# Designing a minibinder against a DUF3108 domain-containing protein

The target is a DUF3108 domain-containing protein from Steroidobacteraceae.

Target sequence: MHADLHTAARRACAGLGQPSGIQSSARAEDPFRLDLTASDMHWMGKILGRGLLAALLIAPWPALANHTWDFRVFLDEKEIGTHRFDLIDRNGERELISDARMKVKLLFVTAYTYDHRDVEHWQGDCLSKLSSTTDDNGEKHRVDVQRREGATIVQTLEGTQRLGECVLTFAYWNPAMLQQTQLLNSQDGEHVKVKITDAGADSIVVRGVKTPARRYELRSEKLSIDLWYSEQQEWLALESKAERGQKLIYKLK

Starting binder sequence: SEEERRELLEAFKADFALMLRLGVSKEVYREMIREGAKRLSPEEFEEKMRMVREAMREVEEERR

This is the structural model for those sequences.
Amino acid sequence: MHADLHTAARRACAGLGQPSGIQSSARAEDPFRLDLTASDMHWMGKILGRGLLAALLIAPWPALANHTWDFRVFLDEKEIGTHRFDLIDRNGERELISDARMKVKLLFVTAYTYDHRDVEHWQGDCLSKLSSTTDDNGEKHRVDVQRREGATIVQTLEGTQRLGECVLTFAYWNPAMLQQTQLLNSQDGEHVKVKITDAGADSIVVRGVKTPARRYELRSEKLSIDLWYSEQQEWLALESKAERGQKLIYKLK
Amino acid sequence: SEEERRELLEAFKADFALMLRLGVSKEVYREMIREGAKRLSPEEFEEKMRMVREAMREVEEERR
């Protein structure tokens, strides 16, 4: 089998490899998930000889929470593109937009191009809807996902699959992903067996600043991915290692 | 300028070293050149290819 730039770059850039077999699985409970509906209560004093103020407790309404990860993407030392993630939280329903654009130019020749756009909707920690398009150096993919009647329906150009009630993508932005043994590849619609292990405390440079982190290793038949999260469980960085030892490296702008 | 030429040569050397690590053969690269060079004049193409050959030679010498 001839290894060439297109094959190696595709595997490194996708970070997802090509698994065999699609399996439904039960969802692992995430002990790190917290109910964030706690309300703030302010008692402004105690009433002496007066009726207690009938407290209409004004909990702050959940604010719309927006989060952006804007990565520069490197193949070894060479910057090859960008990958941006926008997360919009609307009262516990989350929309995630992922946009990746990569071009590998070697010795004045464009050797590989990659464009990927993915829009995901989440109810709690379960995917409810997904639409993606990918142009992997001319190879095109489209994935559409909807949750219907207690199942996750994945539709691609190759056909339709029915998965379990709660499915997660390779959602590096969502720590609930770290508890999963199978993940949906938004690029091609494959449901991939993974093993994710906590590799312990680490320290990495983020925007020029040495930052405490916790490292996780995500492994599958074809994937070798390392992930770093802050002490506040915010995603900081990703590295993917290809078969020949090349590294795909995500660095926050 | 000579500085600009030197900087480009070092970039091509880094590119060739990366190409070798990726396992891209010189034959595969020559096929990519045929498509990627379509918009270059013959003069521009020859200038680029002189730099490529120089970069390849220097990297191969350094790997000894």

All structures and binding effects described here come from computation, not from measurement.

1. In this model, Arg21→Gln appears to leave the binder far worse at binding than the starting design, our first baseline. Arg21, in the binder's first helix, forms salt bridges with target Asp76 and Glu77 and a backbone hydrogen bond to target Gln246. With glutamine, no reliable bound structure emerges. This acidic target loop probably needs a positive partner, and Arg21 stays.

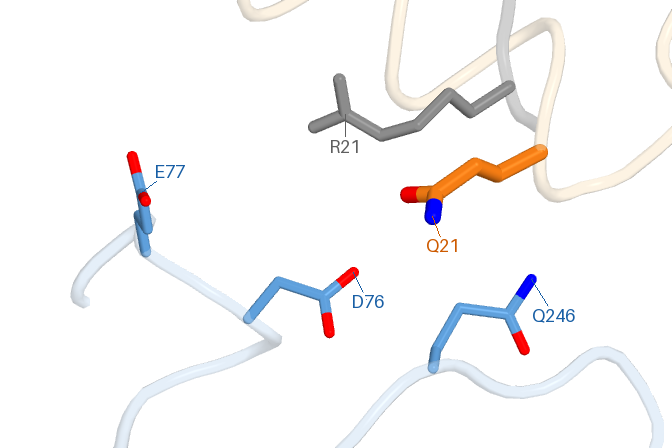
Arg21→Gln beside target Asp76, Glu77 and Gln246, with the old side chain gray, the new one orange and target residues blue. Dashes in these pictures mark polar contacts in a single prediction; the discussion ignores those that don't recur across predictions.

2. The binder with Phe12→Leu should bind far less avidly than the baseline. Both side chains reach from the first helix to target Leu107 and Phe108, but packing changes around them: binder Leu8 gains target Leu107, for example, while binder Leu40 loses target Phe108. An aromatic ring may fill this space better, and the edit is dropped.

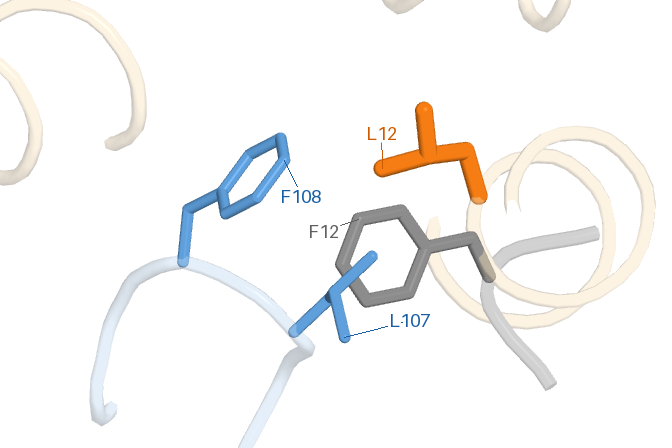
Phe12→Leu with target Leu107 and Phe108.

3. Applied together, Leu22→Thr and Val24→Met are predicted to be detrimental to binding. Binder Leu22, in the first helix, lies against target Leu5 and Gln246, whereas threonine keeps only Leu5. In the following loop, methionine loses valine's contact with target Leu5, and the binder shifts. Poorer hydrophobic packing is a plausible cause, but neither edit can be blamed alone. Both are discarded.

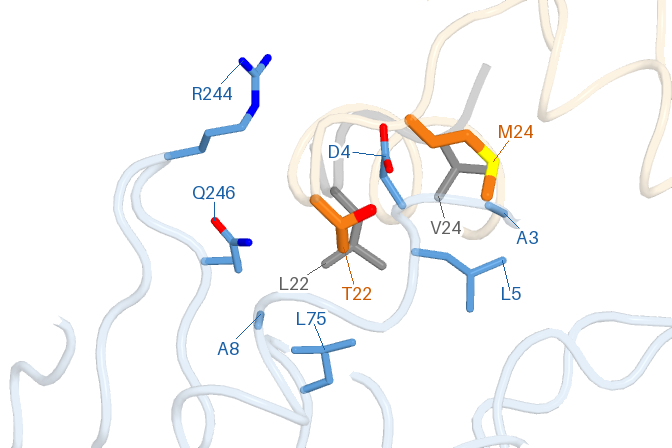
Leu22→Thr and Val24→Met, with target residues including Leu5, Ala8, Leu75 and Gln246.

4. When Ala17→Arg is applied, binding should strengthen. Alanine at this first-helix position has no lasting contact, while arginine forms a salt bridge with target Glu77. Binder Arg21 gives up its own bridge to Glu77 and settles against target Gly245 and Gln246. Giving each of the loop's two acids its own arginine may explain the gain. This variant becomes the baseline.

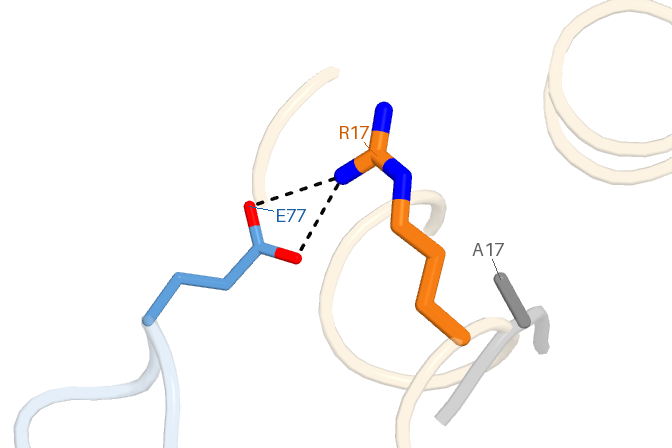
Ala17→Arg with target Glu77.

5. For Phe12→Met, the predicted binding verdict is strongly unfavorable. In the baseline, binder Phe12 rests on target Leu107, but the methionine variant cannot be placed on the target with confidence. Methionine, like leucine, is hydrophobic but has no ring, which again suggests that a broad, rigid surface matters here. The baseline stands.

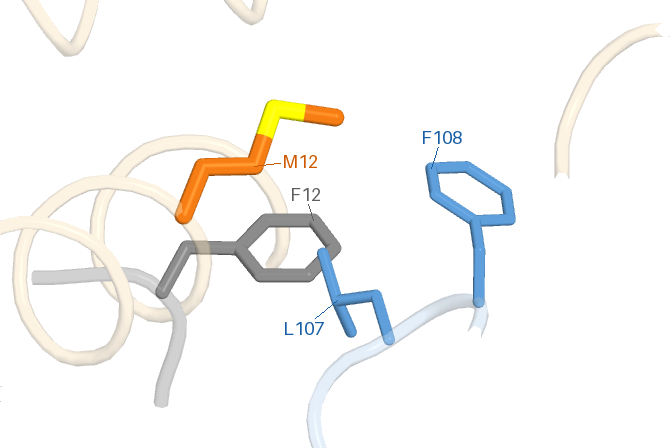
Phe12→Met beside target Leu107 and Phe108.

6. The Glu35→Gln edit seems to hurt predicted binding. Glu35, in the binder's second helix, touches target Val109, whereas glutamine has no steady partner. The binder moves, and the salt bridges from its Asp15 and Arg17 to target Lys78 and Glu77 disappear. The local contact does not explain why removing this charge has such distant effects. Glu35 is retained.

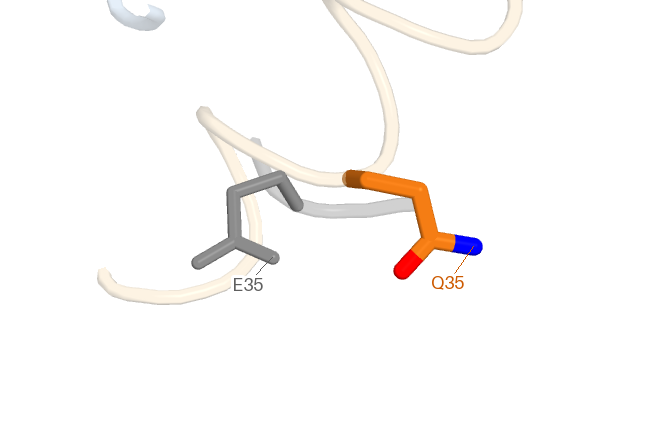
Glu35→Gln, with the old binder superimposed on the new pose and no target residue near enough to draw.

7. In this model, Arg21→Leu with Gly23→Lys appears to leave the binder much worse at binding. Binder Arg21 pairs with target Asp76 and lies against target Gly245 and Gln246, while Gly23, in a binder loop, only grazes target Arg244. The variant yields no dependable complex. Losing the salt bridge would fit the earlier glutamine result, though lysine near a target arginine could also contribute. Neither edit is kept.

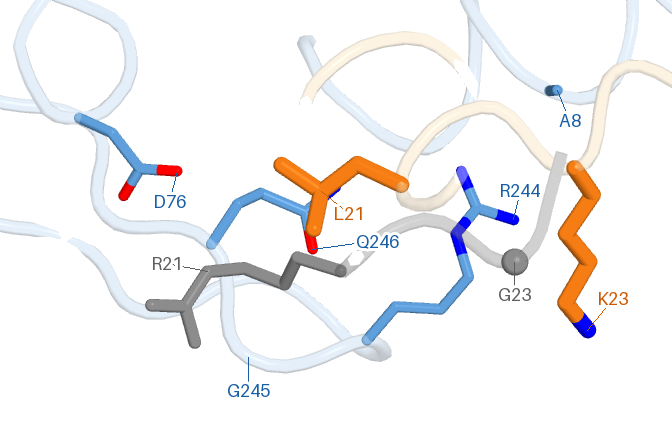
Arg21→Leu and Gly23→Lys with target Ala8, Asp76, Arg244, Gly245 and Gln246.

8. The binder with Leu18→Ile should bind less avidly than the baseline. Leu18, in the first helix, sits against target strand residues Leu75 and Leu106. Isoleucine keeps Leu106 but trades Leu75 for target Lys78, and binder Arg17 loses its salt bridge. Branching nearer the backbone probably fits this surface less well, so leucine stays.

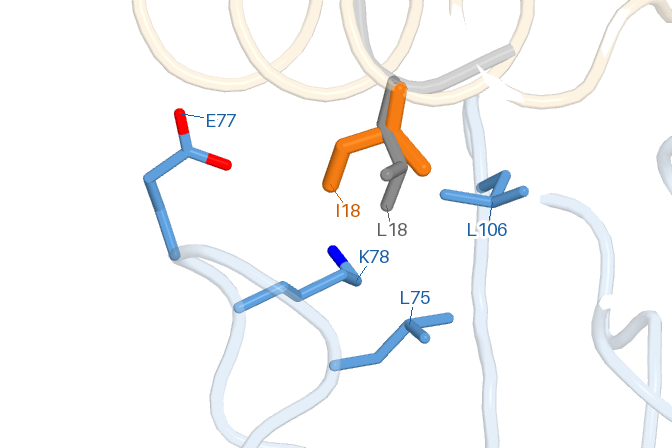
Leu18→Ile with target Leu75, Glu77, Lys78 and Leu106, the old binder superimposed on the new pose.

9. Applied to this binder, Arg17→Ile is predicted to be highly detrimental to binding. Arginine pairs with target Glu77, and with isoleucine the model finds no convincing binding arrangement. A branched hydrocarbon cannot complement the carboxylate and may sit poorly beside it. The edit is rejected.

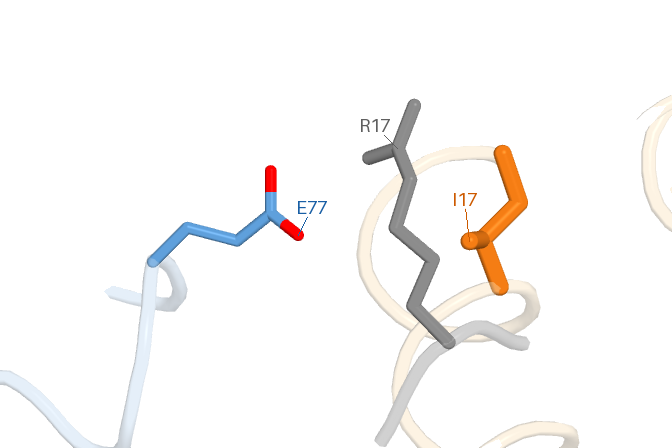
Arg17→Ile near target Glu77, with the variant superimposed on the earlier design's pose.

10. When Leu18→Ser is applied, binding should weaken sharply. Leucine contacts target Leu75 and Leu106, while the serine variant has no trustworthy bound structure. A small polar side chain presumably leaves these hydrophobic residues uncovered. Taken with the isoleucine result, this suggests that both bulk and shape count, and Leu18 remains.

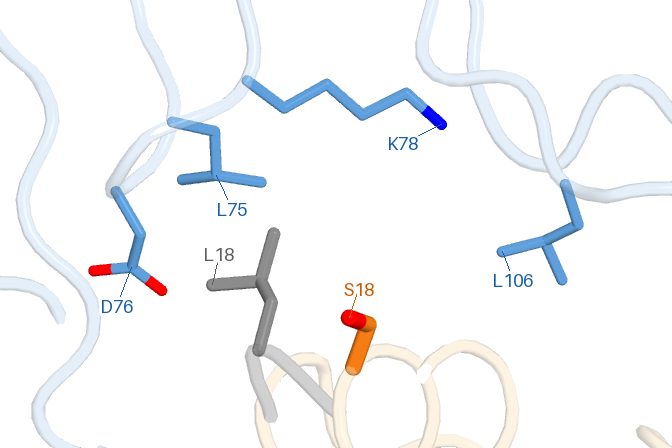
Leu18→Ser with target Leu75, Asp76, Lys78 and Leu106.

11. For Arg17→Lys, the computed binding verdict is unfavorable. Both side chains form a salt bridge with target Glu77, so the contacts do not explain the difference. Arginine's longer reach and forked guanidinium group may offer better geometry than lysine's single amine. The baseline keeps arginine.

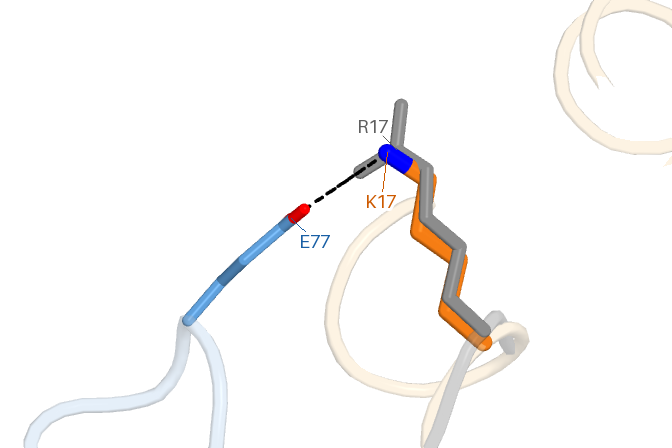
Arg17→Lys beside target Glu77.

12. The Met32→Ile edit seems to help predicted binding. Met32, in the binder's second helix, touches target Leu5, Leu106, Leu107 and Val109, and isoleucine keeps all but Leu106. No new contact accounts for the gain, although a less flexible side chain may pay a smaller price for settling into this hydrophobic patch. Ile32 joins the baseline.

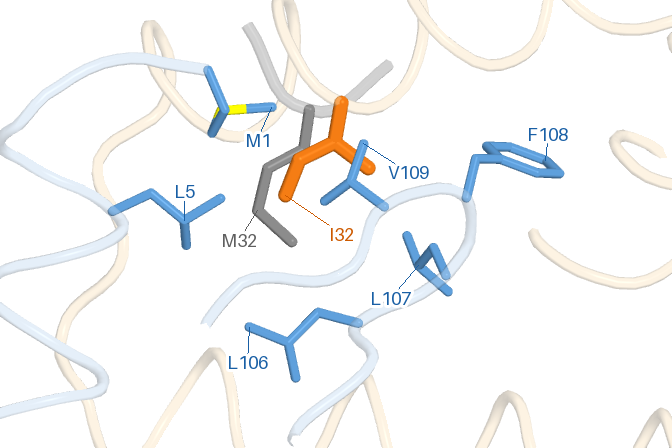
Met32→Ile, with target residues including Leu5, Leu106, Leu107 and Val109.

13. In this model, Phe12→Tyr with Ala14→Ile appears to leave the binder better at binding. Tyrosine preserves the ring and its contact with target Leu107. Also in the first helix, isoleucine keeps alanine's contact with target Glu77 and extends to target Lys78. Binder Leu18 now touches Lys78 too, and binder Arg21 hydrogen-bonds to the backbone of target Gly245. The added packing may help, but the edits' contributions cannot be separated. Both are carried forward.

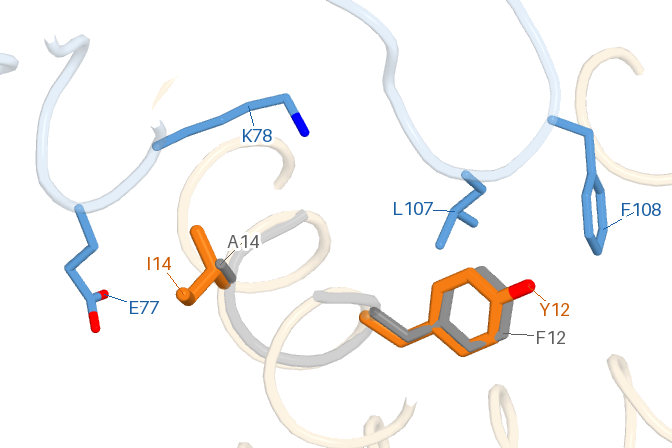
Ala14→Ile and Phe12→Tyr with target Glu77, Lys78, Leu107 and Phe108.

14. The binder with Asp15→Ile should bind much less avidly than the baseline. Asp15, in the first helix, makes a salt bridge with target Lys78 and a hydrogen bond to the backbone of target Leu107. Isoleucine touches both residues and target Leu106, but its side chain can form neither polar bond. Hydrophobic contact apparently cannot replace them, so Asp15 stays.

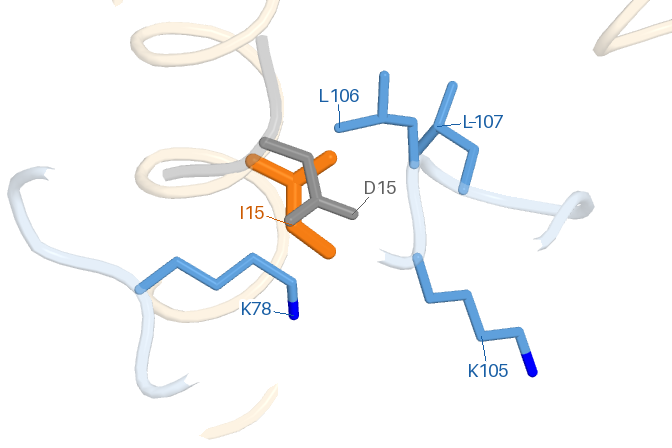
Asp15→Ile with target Lys78, Lys105, Leu106 and Leu107.

15. Applied together, Leu22→Phe and Phe45→Leu are predicted to be severely detrimental to binding. Binder Leu22 nestles against target Ala8, Ala12 and Gln246. Phenylalanine exchanges the alanines for target Cys13 and Leu75, and the binder is displaced. Position 45, in the binder's third helix, only brushes target Phe108 either way. Excess bulk at position 22 is a possible cause, though losing Phe45 could also disturb the binder's own packing. Both edits are dropped.

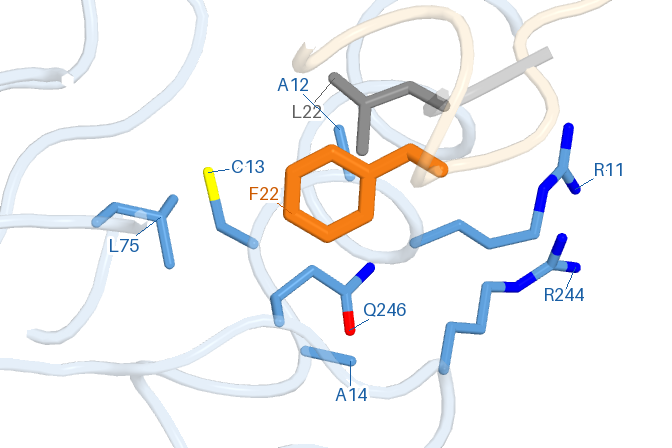
Leu22→Phe, with target residues including Ala12, Cys13, Leu75 and Gln246.

16. When Lys26→Arg is applied, binding should persist essentially unchanged. Neither side chain at this second-helix position holds a contact with the target, and the charge is conserved. Binder Glu31 stops packing against target His2, apparently at little cost. The edit is not adopted.

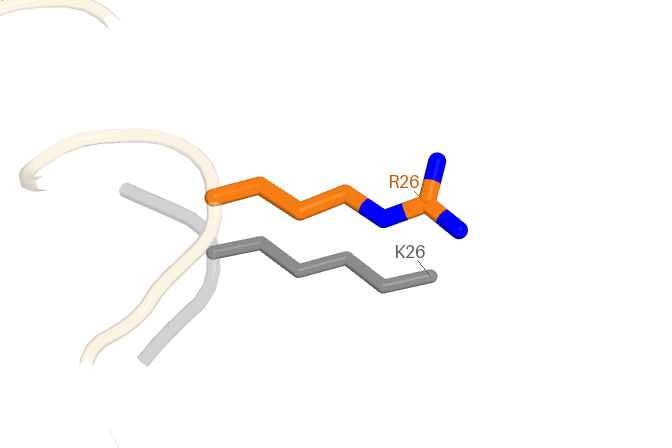
Lys26→Arg, with no target residue near enough to draw.

17. For Leu18→Ile with Met19→Phe, the predicted binding verdict is strongly unfavorable. Isoleucine retains target Leu75, Lys78 and Leu106 but loses Asp76. Next to it in the first helix, phenylalanine meets target Leu106 and Leu107 as methionine does, while binder Val52 loses Leu107. Isoleucine alone is unfavorable on an earlier baseline, and the ring may add crowding, but its share is unknown. Neither edit is kept.

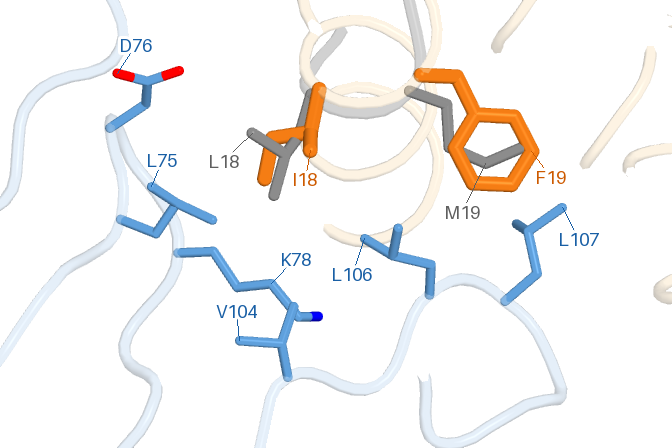
Leu18→Ile and Met19→Phe, with target residues including Leu75, Asp76, Lys78, Leu106 and Leu107.

The best design carries Phe12→Tyr, Ala14→Ile, Ala17→Arg and Met32→Ile. It is predicted to bind far better than the starting design, and its interface is modelled with confidence.

Final binder sequence: SEEERRELLEAYKIDFRLMLRLGVSKEVYREIIREGAKRLSPEEFEEKMRMVREAMREVEEERR

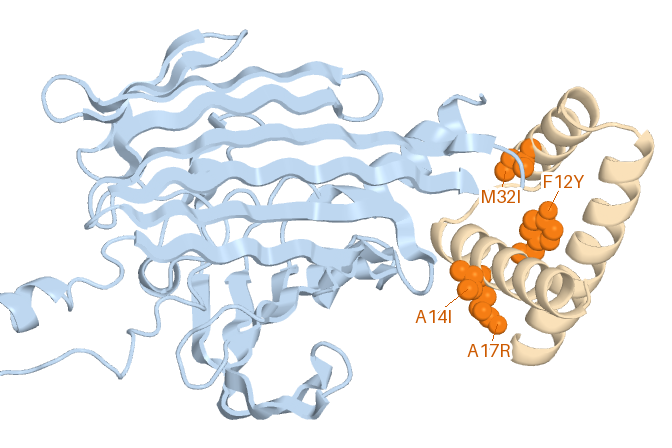
The final complex, with the target pale blue, the binder pale orange and the side chains that differ from the start as orange spheres.

Against the target's charged stretch, the predictions favor a partner for each residue: binder Arg21 for Asp76, binder Arg17 for Glu77, and binder Asp15 for Lys78. Against the hydrophobic target segment from Leu106 to Val109, they favor an aromatic ring at binder position 12, leucine at 18 and isoleucine at 32, with binder Met19 alongside. Binder Tyr12 and Ile14 are supported as a pair. Binder Leu22 meets the target helix at Ala8 and Ala12, while binder Ile33, Leu40, Lys48 and Met49 gather around target Phe108.

The predictions argue against removing the binder's charges at positions 15, 17, 21 and 35, losing the ring at 12, or placing a small polar residue at 18. They also discourage the replacements tried at 19 and 22, though only on evidence from paired edits. Even conservative substitutions, such as lysine at 17 or isoleucine at 18, are expected to weaken binding.